Variants of a minibinder against an OmpR/PhoB-type domain

Target, an OmpR/PhoB-type domain-containing protein from Acidobacteriota: MGLVQTASNSPYRYQDAHLDVDFVRKCALVDSHRLVLTRKEYDLLALLVENAGEIIPRNVLLLRVWGYSSEIRTRTLDVHVRRLRKKLGSYSEQYIETIFGIGYRFQPFRANQRFQTGVPTSPLAASA

Starting minibinder, 82 residues: SSEPYEREAAELIRELERAYARYGRRNPAAGIEALVLIDGYRKVLEGIKRYEGNPARYEEIYRSFVRYIRKEVPRIIRAMKQ

Modelled complex:
């Protein structure tokens, strides 16, 4: 069963039932296993987690993680999100939400998260 | 209702644009960053339109966006003034 753990987020650390991000040591664990993250992958995760619940626009993520450049391609962000989701494993869709055409949002894990604001079947998608 | 969030987003973006006009050349690095942010915010407003058919989702996305830029706009304006 394990302990039911509510999410906590401070200037030093974010923790919930599955994810643990240490902002001081710049590392992350999923279910007590250390994630092997590149610097850019960690920076992206940390930025999203620090702004949990808030949508961060694509170009802001690109600017904040990779800096200003006229040559930065938006695919760089999408590739890094894909890599990060792969490393988060089975929790990835619960943690990182794509807001199509806009950007990305981190959602804290909560009990019964299957019905939260992820991308549930829309009425149109369900009937199609 | 999404109207209060739409109004606030428009006001915050205009405030950033006005600050860029006044201070953007005083700190060129912050001015360039402000231009990138203004372009991105305008693109978000365009992208949010795809959610108009779902009023609850439309409002929720607008609210989440406003909460983010409410923090960021003053920070960037301060950076341009320094």
């Amino acid at each position: 069963m394990g302990l039911v753990q509510t999410a906590s987020n401070s200037p030093y650390r974010y923790q919930d039932a599955h994810l643990d991000v240490d902002f001081v040591r710049k590392c992350a664990l999923v279910d007590s296993h250390r994630l092997v993250l590149t610097r850019k992958e960690y920076d992206l995760l940390a930025l999203l987690v620090e702004n949990a619940g808030e949508i961060i626009p694509r170009n802001v993520l690109l600017l904040r993680v990779w800096g200003y450049s006229s040559e930065i391609r938006t695919r760089t962000l999408d590739v890094h999100v894909r890599r990060l989701r792969k490393k988060l494993g089975s929790y990835s869709e619960q943690y990182i939400e794509t807001i199509f055409g806009i950007g990305y949002r981190f959602q804290p894990f909560r009990a019964n998260q299957r019905f939260q604001t992820g991308v549930p079947t829309s009425p149109l998608a369900a009937s199609a | 209702s999404s109207e209060p969030y739409e109004r606030e987003a428009a006001e915050l973006i205009r405030e950033l644009e006005r600050a860029y006009a006044r201070y953007g050349r005083r700190n060129p690095a912050a001015g360039i960053e402000a231009l990138v942010l203004i372009d991105g915010y305008r693109k978000v407003l365009e992208g949010i339109k795809r959610y108009e058919g779902n009023p609850a989702r439309y409002e929720e996305i607008y609210r989440s966006f406003v909460r983010y830029i409410r923090k960021e706009v003053p920070r960037i304006i301060r950076a341009m003034k320094q």

Binder helices 2 and 3 cover a hydrophobic target surface that includes Ile55, Pro57, Val60, Leu63, Ile99 and Ile102, along with the charged Glu54, Arg64, Glu97 and Arg105. All structures and binding effects here are computed predictions, not experimental findings. Each round starts from the best design so far and is compared with it, and changes carry forward only when the prediction improves.

Round 1 pairs p.Tyr58Lys with p.Arg75Gln, which together seem to help predicted binding. On helix 3, binder Arg75 sits near target Arg64, so neutral glutamine probably relieves repulsion. Binder position 58 has no steady target contact before or after. Both changes carry forward.

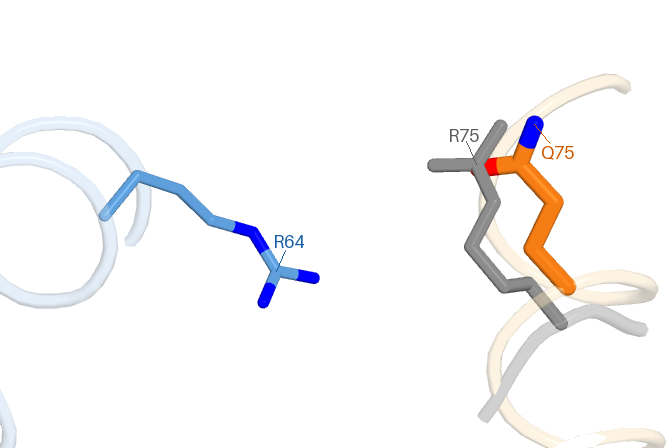
Close-up of p.Arg75Gln near target Arg64, with the old side chain gray, the new one orange and target residues blue. Here and below, any dashes link polar atoms that lie close in one sampled model; a bond that most other predictions lack is treated as absent in the text.

Round 2, p.Asp39Thr with p.Glu60Thr, is classed as reducing predicted affinity. Binder Asp39 on helix 2 hydrogen-bonds to target Asn59, and binder Glu60 on helix 3 forms a salt bridge with target Arg105. The short, uncharged threonines keep neither interaction, and either loss could matter.

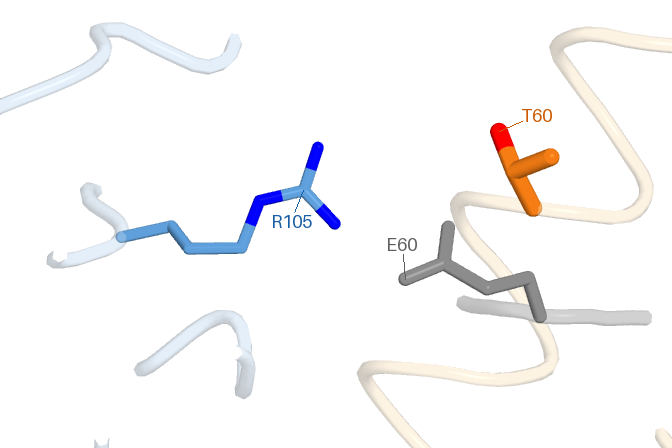
The change p.Glu60Thr, with target Arg105.

If the binder takes p.Glu60Met and p.Arg67Glu in round 3, it is expected to bind far less strongly. No reliable pose emerges, so the new contacts are unknown. Methionine cannot form the salt bridge to target Arg105, and glutamate might repel target Glu54, against which binder Arg67 had rested.

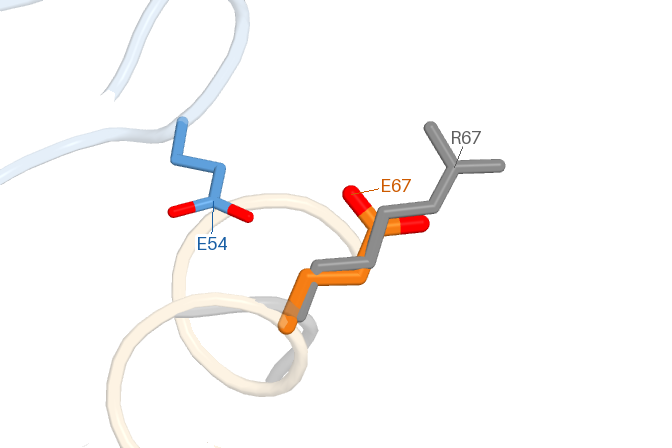
The change p.Arg67Glu, with target Glu54.

In round 4, p.Lys43Phe and p.Val44Thr seem to hurt modelled binding. On helix 2, binder Val44 lies against target Pro57 and Ile102, while threonine keeps only Pro57. Its hydroxyl may suit this nonpolar patch poorly. Binder Phe43 also loses the lysine's faint contact with target Asn59.

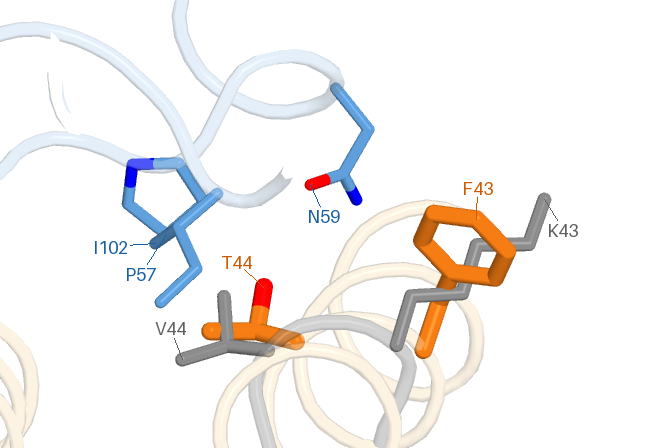
The changes p.Val44Thr and p.Lys43Phe, with target Pro57, Asn59 and Ile102.

The round 5 mutant, p.Lys43Arg with p.Tyr68Phe, is computed to be roughly affinity-neutral and is not kept. On helix 3, binder Phe68 covers the same target residues as tyrosine: Asn51, Glu54, Ile56, Pro57 and Val60. This suggests the ring matters more than the hydroxyl here. Binder Arg43 makes no lasting contact.

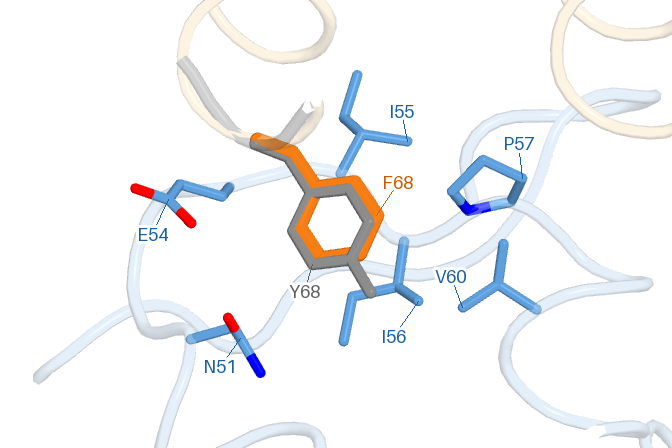
The change p.Tyr68Phe, with target Asn51, Glu54, Ile56, Pro57 and Val60.

With p.Lys43Arg and p.Gln75Arg in round 6, the binder is predicted to bind less strongly. Its Arg43 only grazes target Asn59 and Gly101, while its Arg75 again sits near target Arg64. Together with rounds 1 and 5, this points to charge repulsion as the likelier cause.

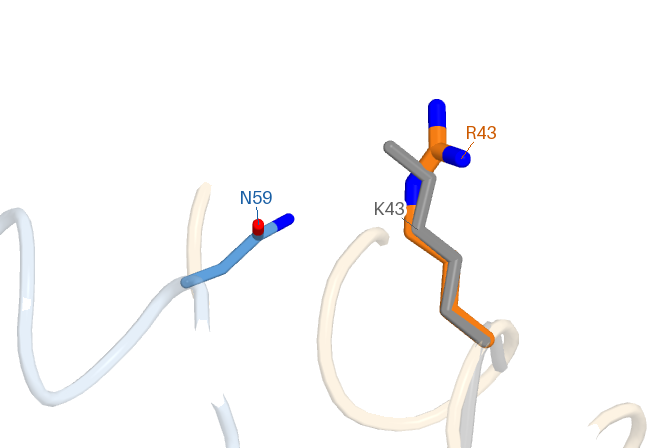
The change p.Lys43Arg near target Asn59, with the old binder overlaid on the new pose.

Round 7 brings p.Val44Arg and p.Tyr51Val, which seem to hurt predicted binding badly. Binder Arg44 retains contact with target Pro57 and Ile102 and hydrogen-bonds to the Gly101 backbone, but its charge may be costly on nonpolar surface. Binder Val51 loses the tyrosine's hydrogen bond to the target Phe100 backbone, and neighbouring binder Arg50 leaves Phe100 too.

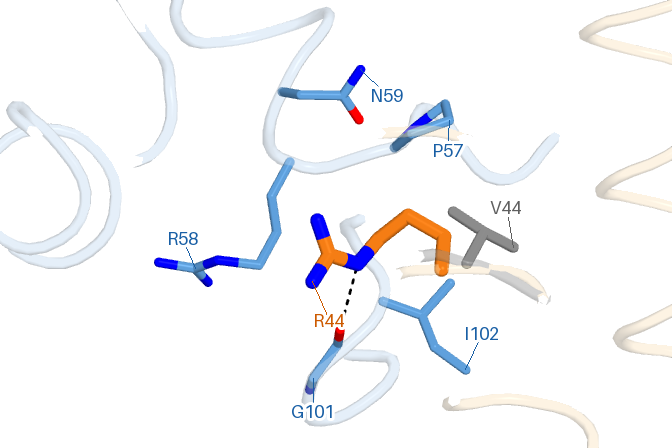
The change p.Val44Arg, with target Pro57, Gly101 and Ile102.

Round 8, p.Gly47Met with p.Tyr68Arg, is classed as strongly reducing computed affinity. Binder Met47 on helix 2 adds packing against target Gly101 and Ile102. Binder Arg68 gains a salt bridge to target Glu54 but gives up Asn51, Pro57 and Val60. The lost aromatic coverage plausibly outweighs these gains, though the methionine's bulk could also hurt.

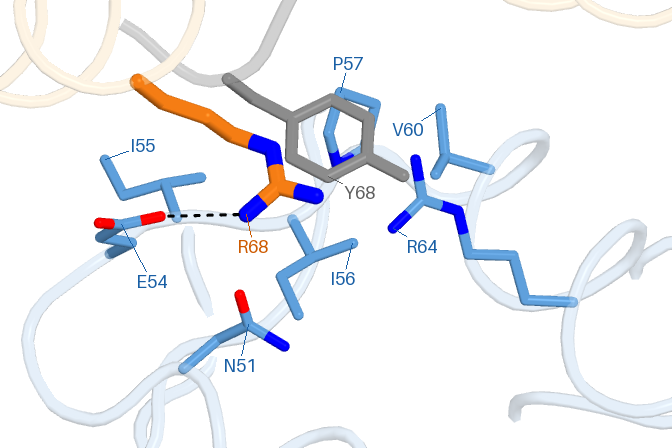
The change p.Tyr68Arg, with target Asn51, Glu54, Pro57 and Val60.

If round 9's p.Ser64Leu and p.Lys71Thr are applied, binding is expected to be much weaker. On helix 3, binder Ser64 hydrogen-bonds to target Arg105 and the backbone of Gly53 and Ile55, whereas leucine offers only packing. Binder Thr71 loses the lysine's hydrogen bond to target Asn51 and salt bridge to Glu54. A new bridge from binder Arg67 to target Glu54 apparently cannot compensate.

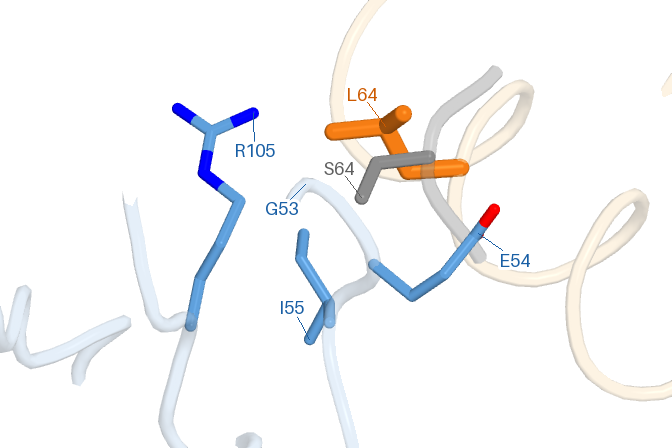
The change p.Ser64Leu, with target Gly53, Ile55 and Arg105.

In round 10, p.Val36Tyr and p.Tyr68Gln seem to hurt modelled binding severely. Binder Tyr36 on helix 2 keeps the valine's contacts with target Leu63 and the target's own Tyr68. Binder Gln68 merely brushes target Glu54 and Ile55, again suggesting a need for the ring, although neither change is isolated.

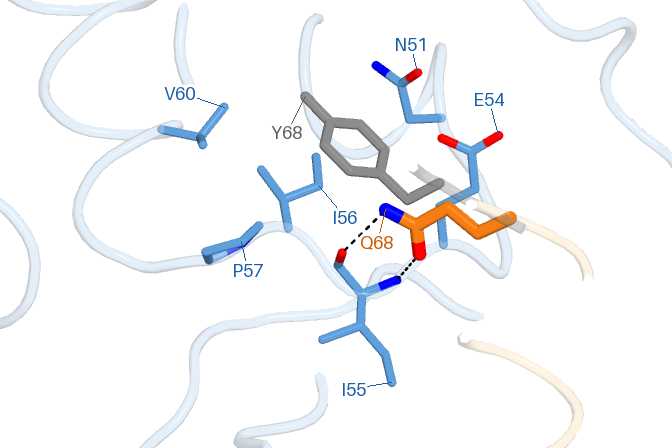
The change p.Tyr68Gln, with target Asn51, Glu54, Ile55 and Val60.

The round 11 mutant, p.Val36Arg with p.Arg57Pro, is predicted to be strongly affinity-reducing. Binder Arg36 only skims target Leu63, Gly67 and Ser69. Binder Pro57 loses the arginine's salt bridge to target Glu97 and may disturb helix 3. The pose shifts, and helix 2 loses packing against target Val60, Tyr68 and Ile102.

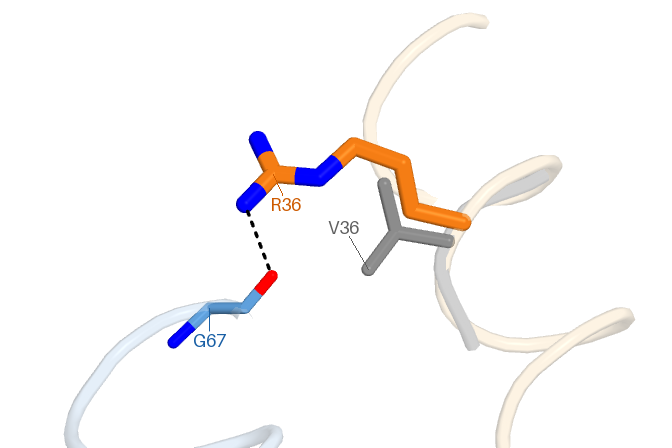
The change p.Val36Arg near target Gly67, with the old binder overlaid on the new pose.

Given p.Glu33Asp and p.Glu72Gln in round 12, the binder is expected to bind far less strongly. Its Glu33 on helix 2 and Glu72 on helix 3 both form salt bridges with target Arg64, and the former also touches target Leu63. Neither replacement holds a steady contact, probably because aspartate is shorter and glutamine uncharged.

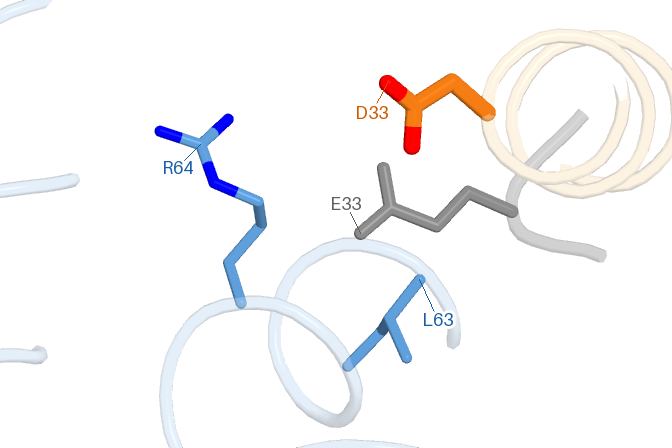
The change p.Glu33Asp, with target Leu63 and Arg64.

Round 13 combines p.Ile32Val and p.Ile61Tyr, which seem to hurt predicted binding greatly. The smaller binder Val32 on helix 2 no longer reaches target Tyr68. On helix 3, binder Tyr61 still meets target Ile55 and Ile99, though its larger ring may fit less well than isoleucine.

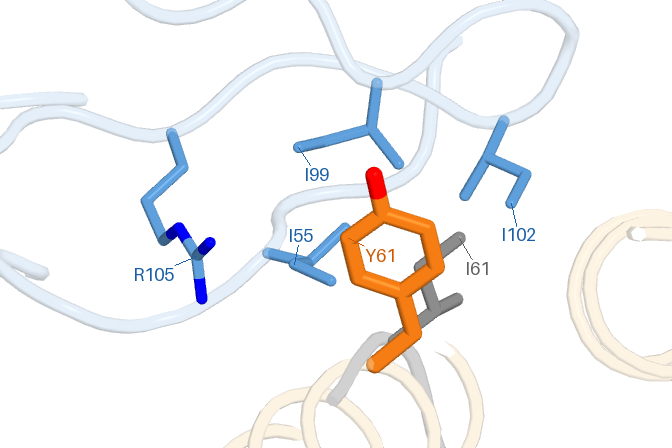
The change p.Ile61Tyr, with target Ile55, Ile99, Ile102 and Arg105.

Round 14, p.Glu33Asp with p.Ile61Met, is classed as sharply reducing modelled affinity. Binder Asp33 loses the bridge to target Arg64 and scarcely reaches Leu63. Binder Met61 keeps target Ile99 but loses Ile55. Charge and hydrophobic character are conserved, so length and shape appear to matter.

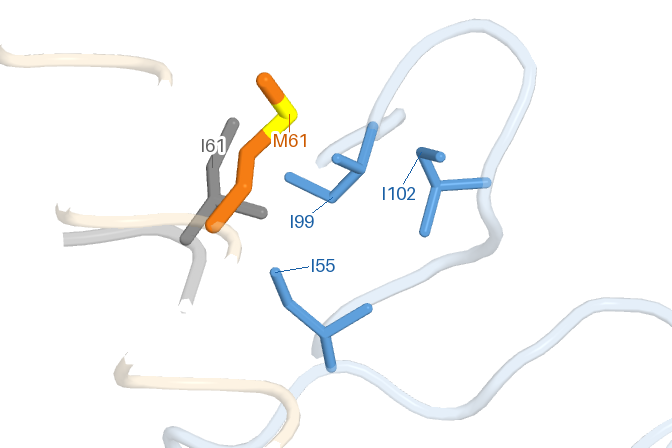
The change p.Ile61Met, with target Ile55, Ile99 and Ile102.

If the binder takes p.Tyr62Trp and p.Glu72Phe in round 15, it is predicted to bind more strongly. Binder Phe72 trades the salt bridge for packing against target Arg64, whose flat guanidinium group can suit an aromatic ring. Binder Val36 gains target Asn59 and Val60, while binder Leu37 and Val44 lose target Val60 and Pro57, respectively. Binder Trp62, like the tyrosine, has no steady target contact but could act through the fold. Both changes carry forward.

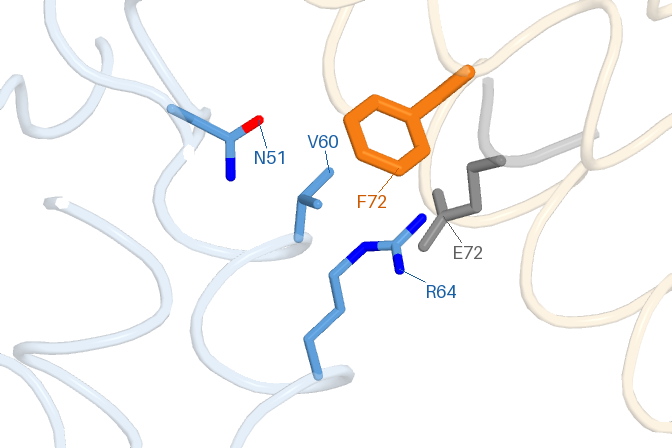
The change p.Glu72Phe, with target Asn51, Val60 and Arg64.

In round 16, p.Glu60Asp and p.Tyr68Phe seem to hurt computed binding badly. Binder Asp60 keeps the bridge to target Arg105, and binder Phe68 exchanges target Asn51 for Pro57. These local contacts hardly explain the drop, especially given round 5. Binder Val36, however, loses packing against target Asn59, Val60 and Leu63, so the helices may sit less well.

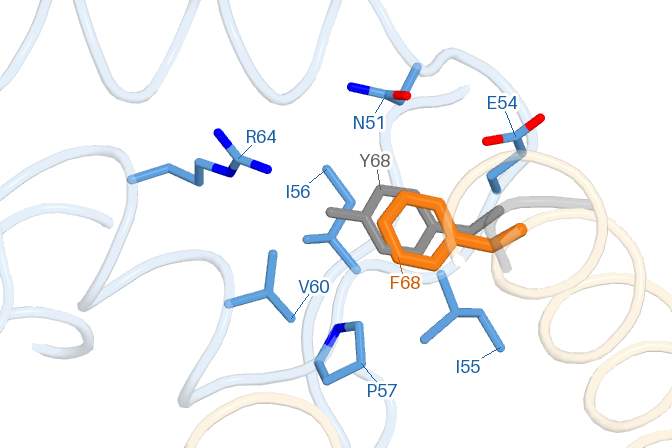
The change p.Tyr68Phe, with target Asn51, Glu54, Pro57 and Val60.

The round 17 mutant, p.Glu60Leu with p.Lys71Arg, is computed to be affinity-reducing. Binder Arg71 preserves the lysine's bonds to target Asn51 and Glu54. Binder Leu60 rests against target Arg105 but cannot pair with its charge, making the lost salt bridge the likelier cause.

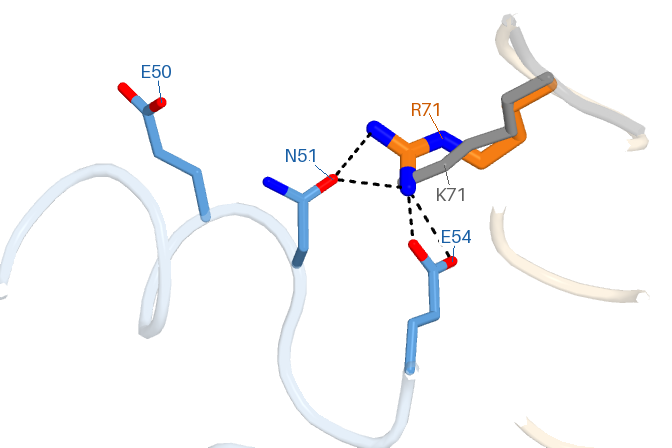
The change p.Lys71Arg, with target Glu50, Asn51 and Glu54.

The best design overall comes from round 15 and carries p.Tyr58Lys, p.Tyr62Trp, p.Glu72Phe and p.Arg75Gln. It is predicted to bind far better than the start, with a confidently modelled interface.

Final sequence: SSEPYEREAAELIRELERAYARYGRRNPAAGIEALVLIDGYRKVLEGIKRYEGNPARKEEIWRSFVRYIRKFVPQIIRAMKQ

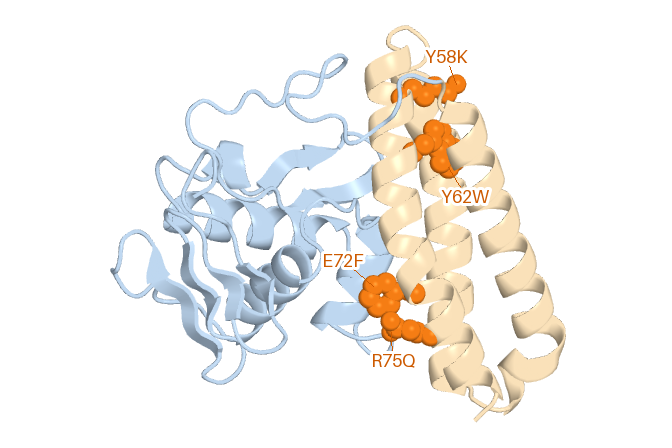
The final complex, target pale blue and binder pale orange, with side chains that differ from the start as orange spheres.

Because the changes come in pairs, preferences at single positions are inferences. On binder helix 3, the predictions favor an aromatic ring at 68, most safely tyrosine, over target Asn51, Glu54, Ile56 and Val60, and isoleucine at 61 against target Ile55 and Ile99. They also favor specific polar partners: binder Ser64 for the target backbone, binder Glu60 for target Arg105, binder Lys71 for target Asn51 and Glu54, and binder Arg57 for target Glu97. Near target Arg64, they prefer binder Phe72 (tested only alongside Trp62) and a neutral residue at 75.

On binder helix 2, they favor the branched, nonpolar Ile32, Val36 and Val44, the full length of Glu33, and the hydrogen bonds of Asp39 and Tyr51. They disfavor like charges beside target Arg64 or Glu54, polar or charged replacements on the hydrophobic surface, and shorter side chains where reach makes the contact.